The target is a LytTR family transcriptional regulator from Sporolactobacillus, possibly a single domain of it.

Target sequence: MKLNMDIDPEIKEESVTVRARQITEEVEQIRRIVEEGGSITNIPVIKEDRQYILLLQHVSHVLTESGKTLAVSGKEKYVYKYSLKYFETHVDSGCFVRISKYCLANIAWMDYFEAGFSGNLLLNFKNGWKETVSRKYVAGLRKRLF

Starting minibinder: GDVVDVYDERNNVRVRMSREVYERLSRRLRAAGLSADDQNIAQVFLFLLEGPNPEATPERIDEVVARVRAAQ

All structures and effects on binding described here come from computer prediction, and none has been measured.

Problem: What happens when the binder's second helix takes the mutation L49M?

Solution: Predicted binding is much stronger, and this candidate becomes the current lead. Binder Leu49 rests against target Ala115 and Leu121. Methionine keeps both and also reaches target Asn120, probably because its longer, unbranched chain can follow the surface while staying nonpolar.

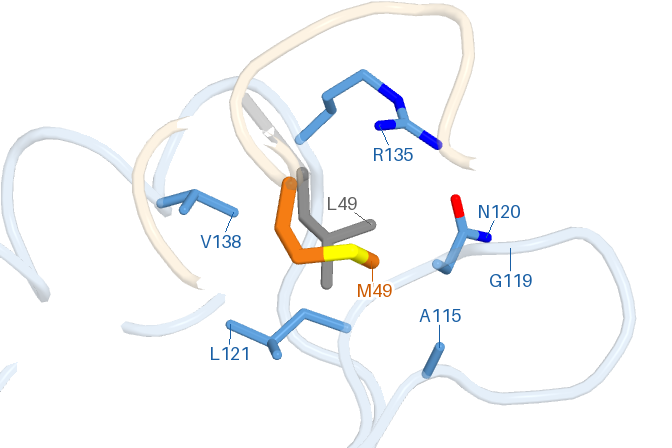
L49M near target Ala115, Asn120 and Leu121, with the old side chain gray, the new one orange and target residues blue. In every panel, a dashed line is a polar contact in that particular model; the text counts only contacts that most of the models share.

Problem: How does the current lead respond to V13I/R14H/Q43Y, in its second strand and second helix?

Solution: Computed binding goes down sharply. Ile13 loses valine's contact with target Phe113, although His14 preserves the backbone hydrogen bond to that residue. Tyr43 stays against target Phe146 and adds a hydrogen bond to target Arg142. The poorer strand fit may outweigh that gain, but no mutation is tested alone.

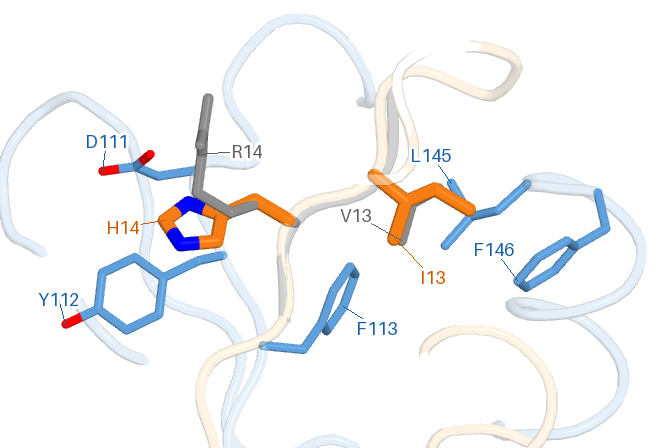
V13I and R14H beside target Tyr112, Phe113, Leu145 and Phe146.

Problem: What about F45W/E50L/P52F, in the second helix and the loop after it?

Solution: Predicted binding is far weaker, and the binder cannot be placed reliably. In the lead, Phe45 lies against target Glu114 and Ala115, Glu50 forms a salt bridge with target Arg142, and Pro52 grazes target Arg135. Leucine cannot make that bridge, and the larger rings may not fit.

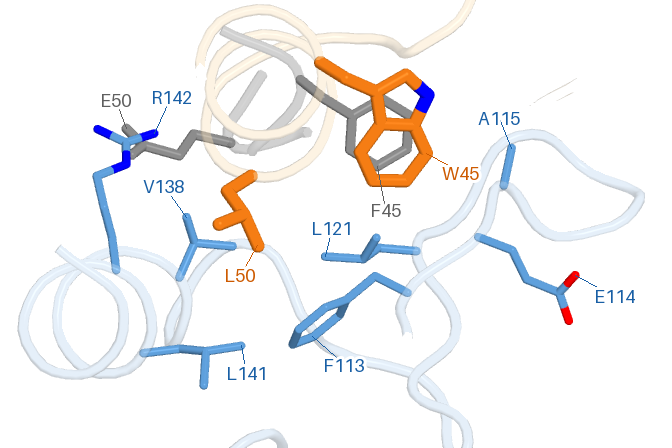
E50L and F45W with target Glu114, Ala115, Val138 and Arg142.

Problem: Does S26A, in the first helix, make a difference?

Solution: Computed binding is essentially unchanged. Neither serine nor alanine has a lasting contact with the target here, and the lead keeps Ser26.

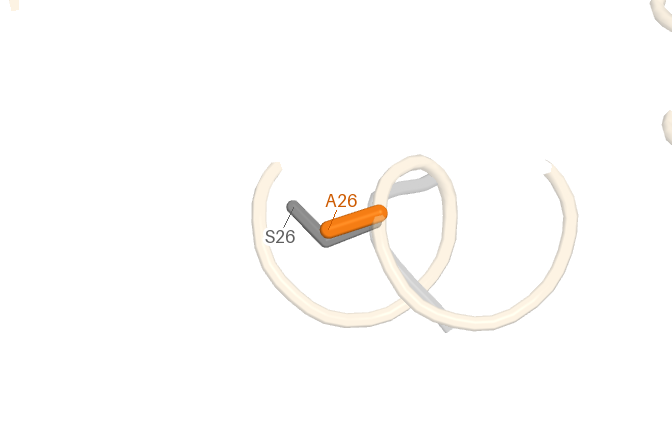
S26A, with no target residue near enough to draw.

Problem: What follows from V13T/R16K in the second strand, together with E50R in the second helix?

Solution: Computed binding falls steeply, leaving no trustworthy binding arrangement. Threonine brings a hydroxyl to where Val13 meets target Phe113, Leu145 and Phe146, and lysine replaces the arginine lying along target Tyr112. Arg50 would put a positive charge beside target Arg142, plausibly turning attraction into repulsion.

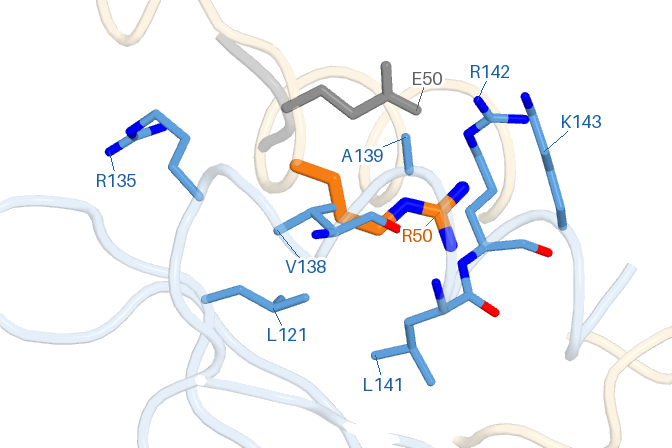
E50R, overlaid on the earlier design's pose, near target Val138, Ala139 and Arg142.

Problem: How does Q43L/G51E/R67K fare, spanning the second helix, the next loop and the third helix?

Solution: Predicted binding is stronger, and all three mutations enter the current lead. Gln43 touches target Phe146, while nonpolar Leu43 also meets Arg142. Glu51 retains glycine's backbone hydrogen bond to target Arg135. Arg67 sits close to the like-charged target Arg142, whereas Lys67 stays clear. Binder Phe45 also gains target Leu121. Better packing and less repulsion could both contribute.

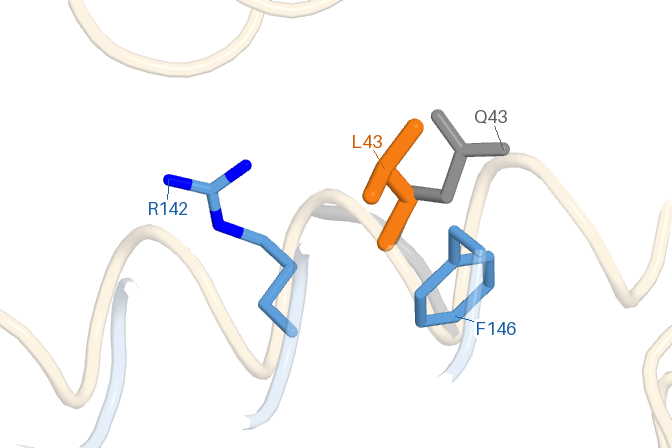
Q43L beside target Arg142 and Phe146.

Problem: What is the effect of R14M/F47V/E51D, across strand, helix and loop?

Solution: Predicted binding is much weaker. Met14 keeps the backbone pairing with target Phe113, and Val47 still touches target Arg142, though with a smaller side chain. Asp51 loses the backbone hydrogen bond to target Arg135, and binder Phe45 leaves target Leu121. These losses suggest a less well seated helix.

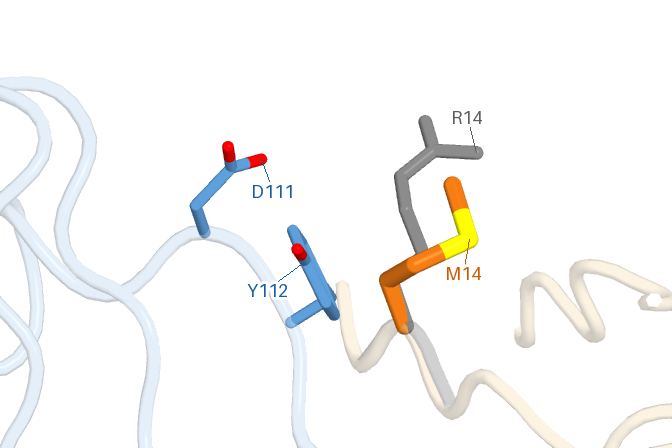
R14M next to target Asp111 and Tyr112.

Problem: Suppose the second helix carries A42I/L43F/F47H. What then?

Solution: Computed binding drops a long way. Ile42 meets target Phe146 more fully than alanine does, while Phe43 and His47 keep their predecessors' partners. However, binder Phe45 and Leu46 both lose target Leu121, and Phe45 also loses Glu114. The added bulk may lever the helix away from that patch.

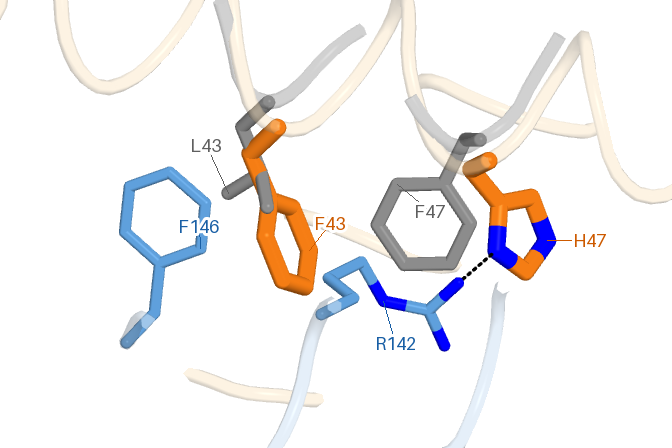
L43F and F47H with target Arg142 and Phe146.

Problem: Where does N11T/V13I/A42F, in a loop, the second strand and the second helix, take the lead?

Solution: Predicted binding is weaker. Thr11 gives up asparagine's contact with target Phe146, and Ile13 trades target Leu145 and Phe146 for Met110. Phe42 reaches target Phe113 and Phe146, and binder Arg14 gains a salt bridge and backbone hydrogen bond with target Asp111. Those gains apparently do not repay the strand's lost hydrophobic contacts.

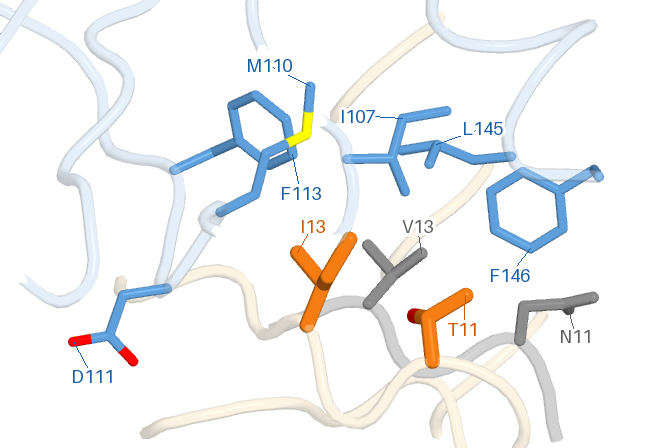
V13I and N11T near target Met110, Phe113, Leu145 and Phe146.

Problem: What comes of N11I/M49L/E51D, which alters two loops and the second helix?

Solution: Computed binding goes down markedly. Ile11 adds target Leu145, but binder Val13 loses both Leu145 and Phe146. Leu49 holds only target Leu121, dropping methionine's contacts with Ala115 and Asn120 and its backbone hydrogen bond to Arg135. Asp51 loses its own bond to Arg135. This fits the earlier preference for Met49, though the other mutations may share the cost.

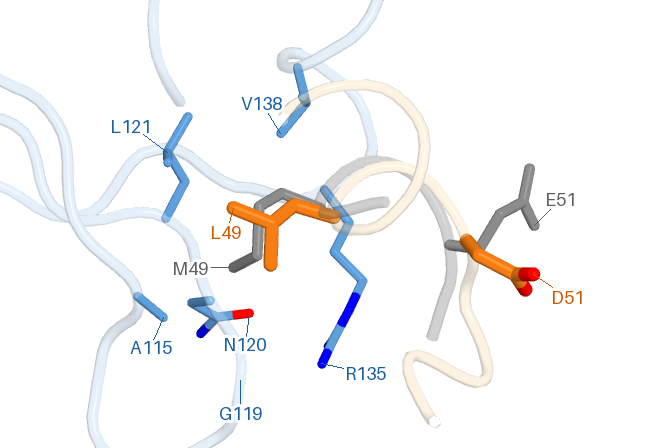
M49L and E51D with target Ala115, Asn120, Leu121 and Arg135.

Problem: How does the loop mutation N11H do alone?

Solution: Predicted binding holds level, so the lead stands. Histidine leans on target Phe146 just as asparagine does, with no new partner.

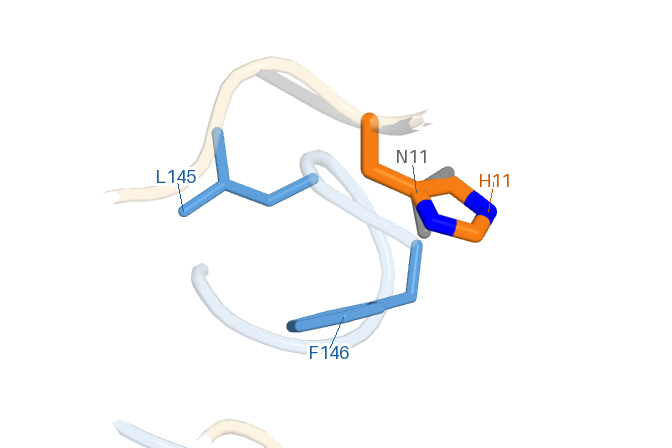
N11H beside target Leu145 and Phe146.

Problem: What does R16W/L46D/F47Y, in the second strand and second helix, do?

Solution: Predicted binding is far weaker, and the complex has no dependable pose. In the lead, Arg16 lies along target Tyr112, Phe47 meets target Arg142, and Leu46 sits among target Leu121, Arg142 and Phe146. Burying aspartate's charge in that largely nonpolar site is a likely cause, although the new aromatic side chains could also matter.

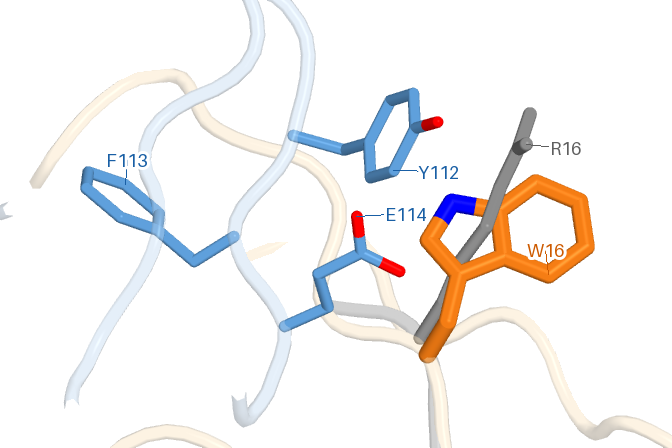
R16W, overlaid on the earlier design's pose, near target Tyr112, Phe113 and Glu114.

Problem: What happens with Q39Y, in the second helix?

Solution: Computed binding falls sharply. Gln39 only brushes target Phe146, and Tyr39 finds no stable partner. The binder shifts: Val13 and Leu43 lose target Phe146, which now meets binder Ile41 and Val44, and Leu43 also leaves target Arg142. The contacts do not show why tyrosine causes this movement.

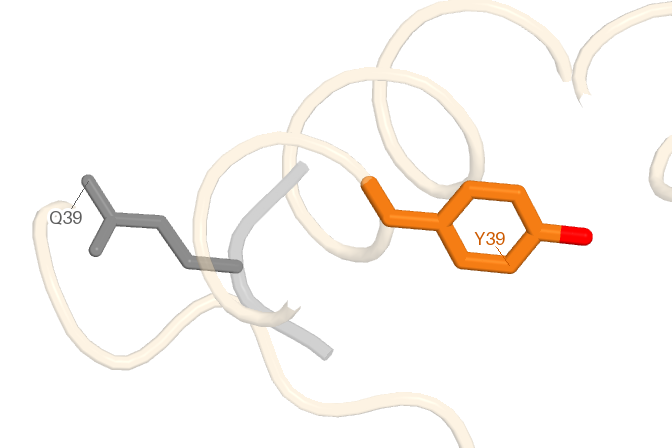
Q39Y, with the old binder overlaid on the new pose and no target residue near enough to draw.

Problem: And N11H in the loop, combined with Q39H/L43K in the second helix?

Solution: Computed binding stays about the same, and the lead is kept. His11 and His39 both touch target Phe146. Lys43 retains Phe146 but loses target Arg142, perhaps through like-charge repulsion, and binder Val13 loses target Phe113. Gains and losses may cancel.

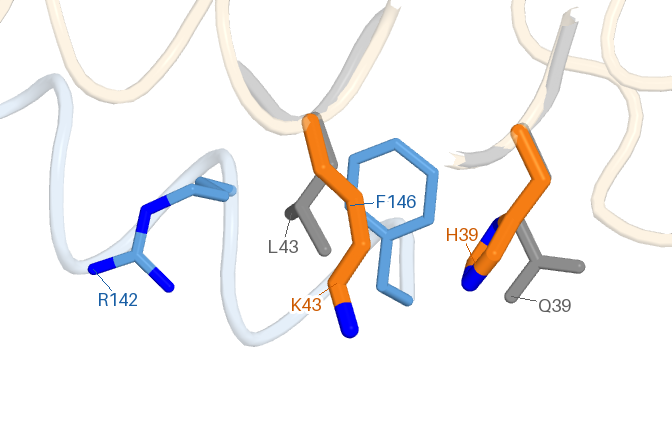
L43K and Q39H near target Arg142 and Phe146.

Problem: How does A31L/D37S/L46F perform, in the first helix, the following loop and the second helix?

Solution: Computed binding goes up, making this candidate the current lead. Positions 31 and 37 have no lasting target contact before or after. Phe46 keeps leucine's partners, target Leu121, Arg142 and Phe146, and adds Phe113, Leu141 and Leu145. Fuller occupation of this hydrophobic pocket is the likeliest explanation, though the mutation is not tested alone.

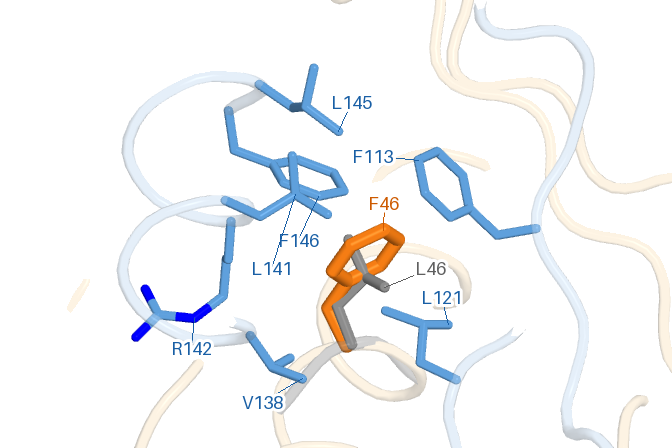
L46F among target Phe113, Leu121, Leu141, Arg142, Leu145 and Phe146.

Problem: What does N11H do in the loop of this lead?

Solution: Predicted binding shows no real change. His11 keeps the contact with target Phe146 and adds a hydrogen bond to its backbone, which may be too exposed to water to help. Asn11 stays.

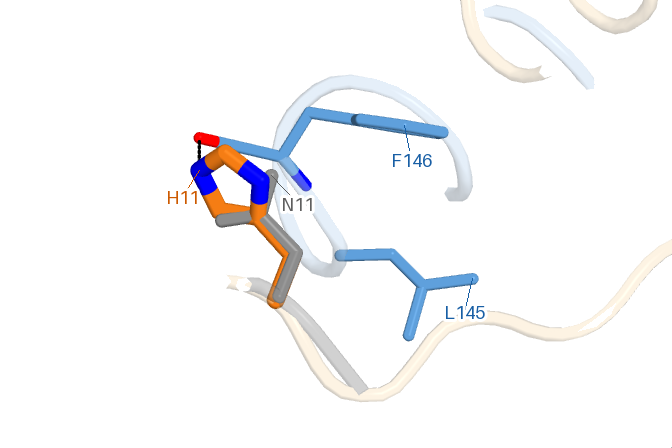
N11H near target Leu145 and Phe146.

Problem: What is the result of D2E/E23D/V44T, in the opening loop and the first and second helices?

Solution: Computed binding is about level, and the lead is unchanged. None of these positions holds a steady contact with the target, with either side chain.

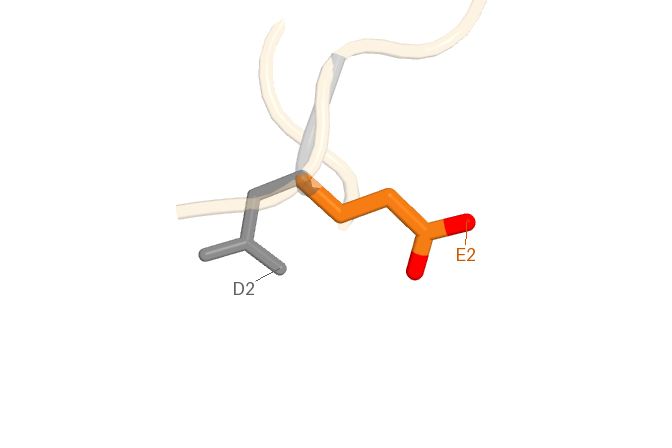
D2E, with no target residue close enough to show.

The best design overall carries A31L/D37S/Q43L/L46F/L49M/G51E/R67K, and its predicted binding is much stronger than that of the starting design.

Final sequence: GDVVDVYDERNNVRVRMSREVYERLSRRLRLAGLSASDQNIALVFFFLMEEPNPEATPERIDEVVAKVRAAQ

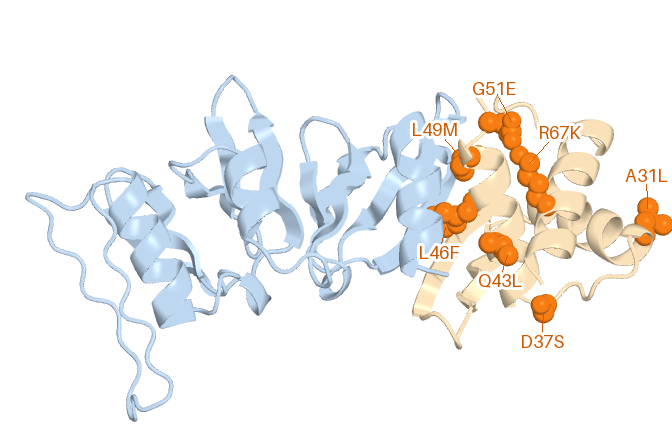
The final complex, with the target pale blue, the binder pale orange and side chains that differ from the start as orange spheres.

The predictions favor a binder that pairs a strand with the target and lays a helix over its hydrophobic patch. On the strand, Arg14 and Arg16 hydrogen-bond through their backbones to target Phe113 and lie against Tyr112, while compact Val13 meets target Phe113, Leu145 and Phe146.

On the helix, the clearest preference is for flexible Met49 against target Ala115 and Leu121. The favored design also has an aromatic ring at 46 filling the pocket, Phe45 over target Glu114, Ala115 and Leu121, and small Ala42 beside target Phe146. Leu43, Phe47 and acidic Glu50 surround target Arg142, with Glu50 supplying the salt bridge.

The predictions argue against tyrosine at 39. Less certainly, because these changes come in combinations, they disfavor a charge at 46, loss of the acid at 50, aspartate at 51, isoleucine or threonine at 13, and extra bulk at 42. An added hydrogen bond or salt bridge does not by itself improve computed binding, which tends to fall when the central hydrophobic contacts loosen.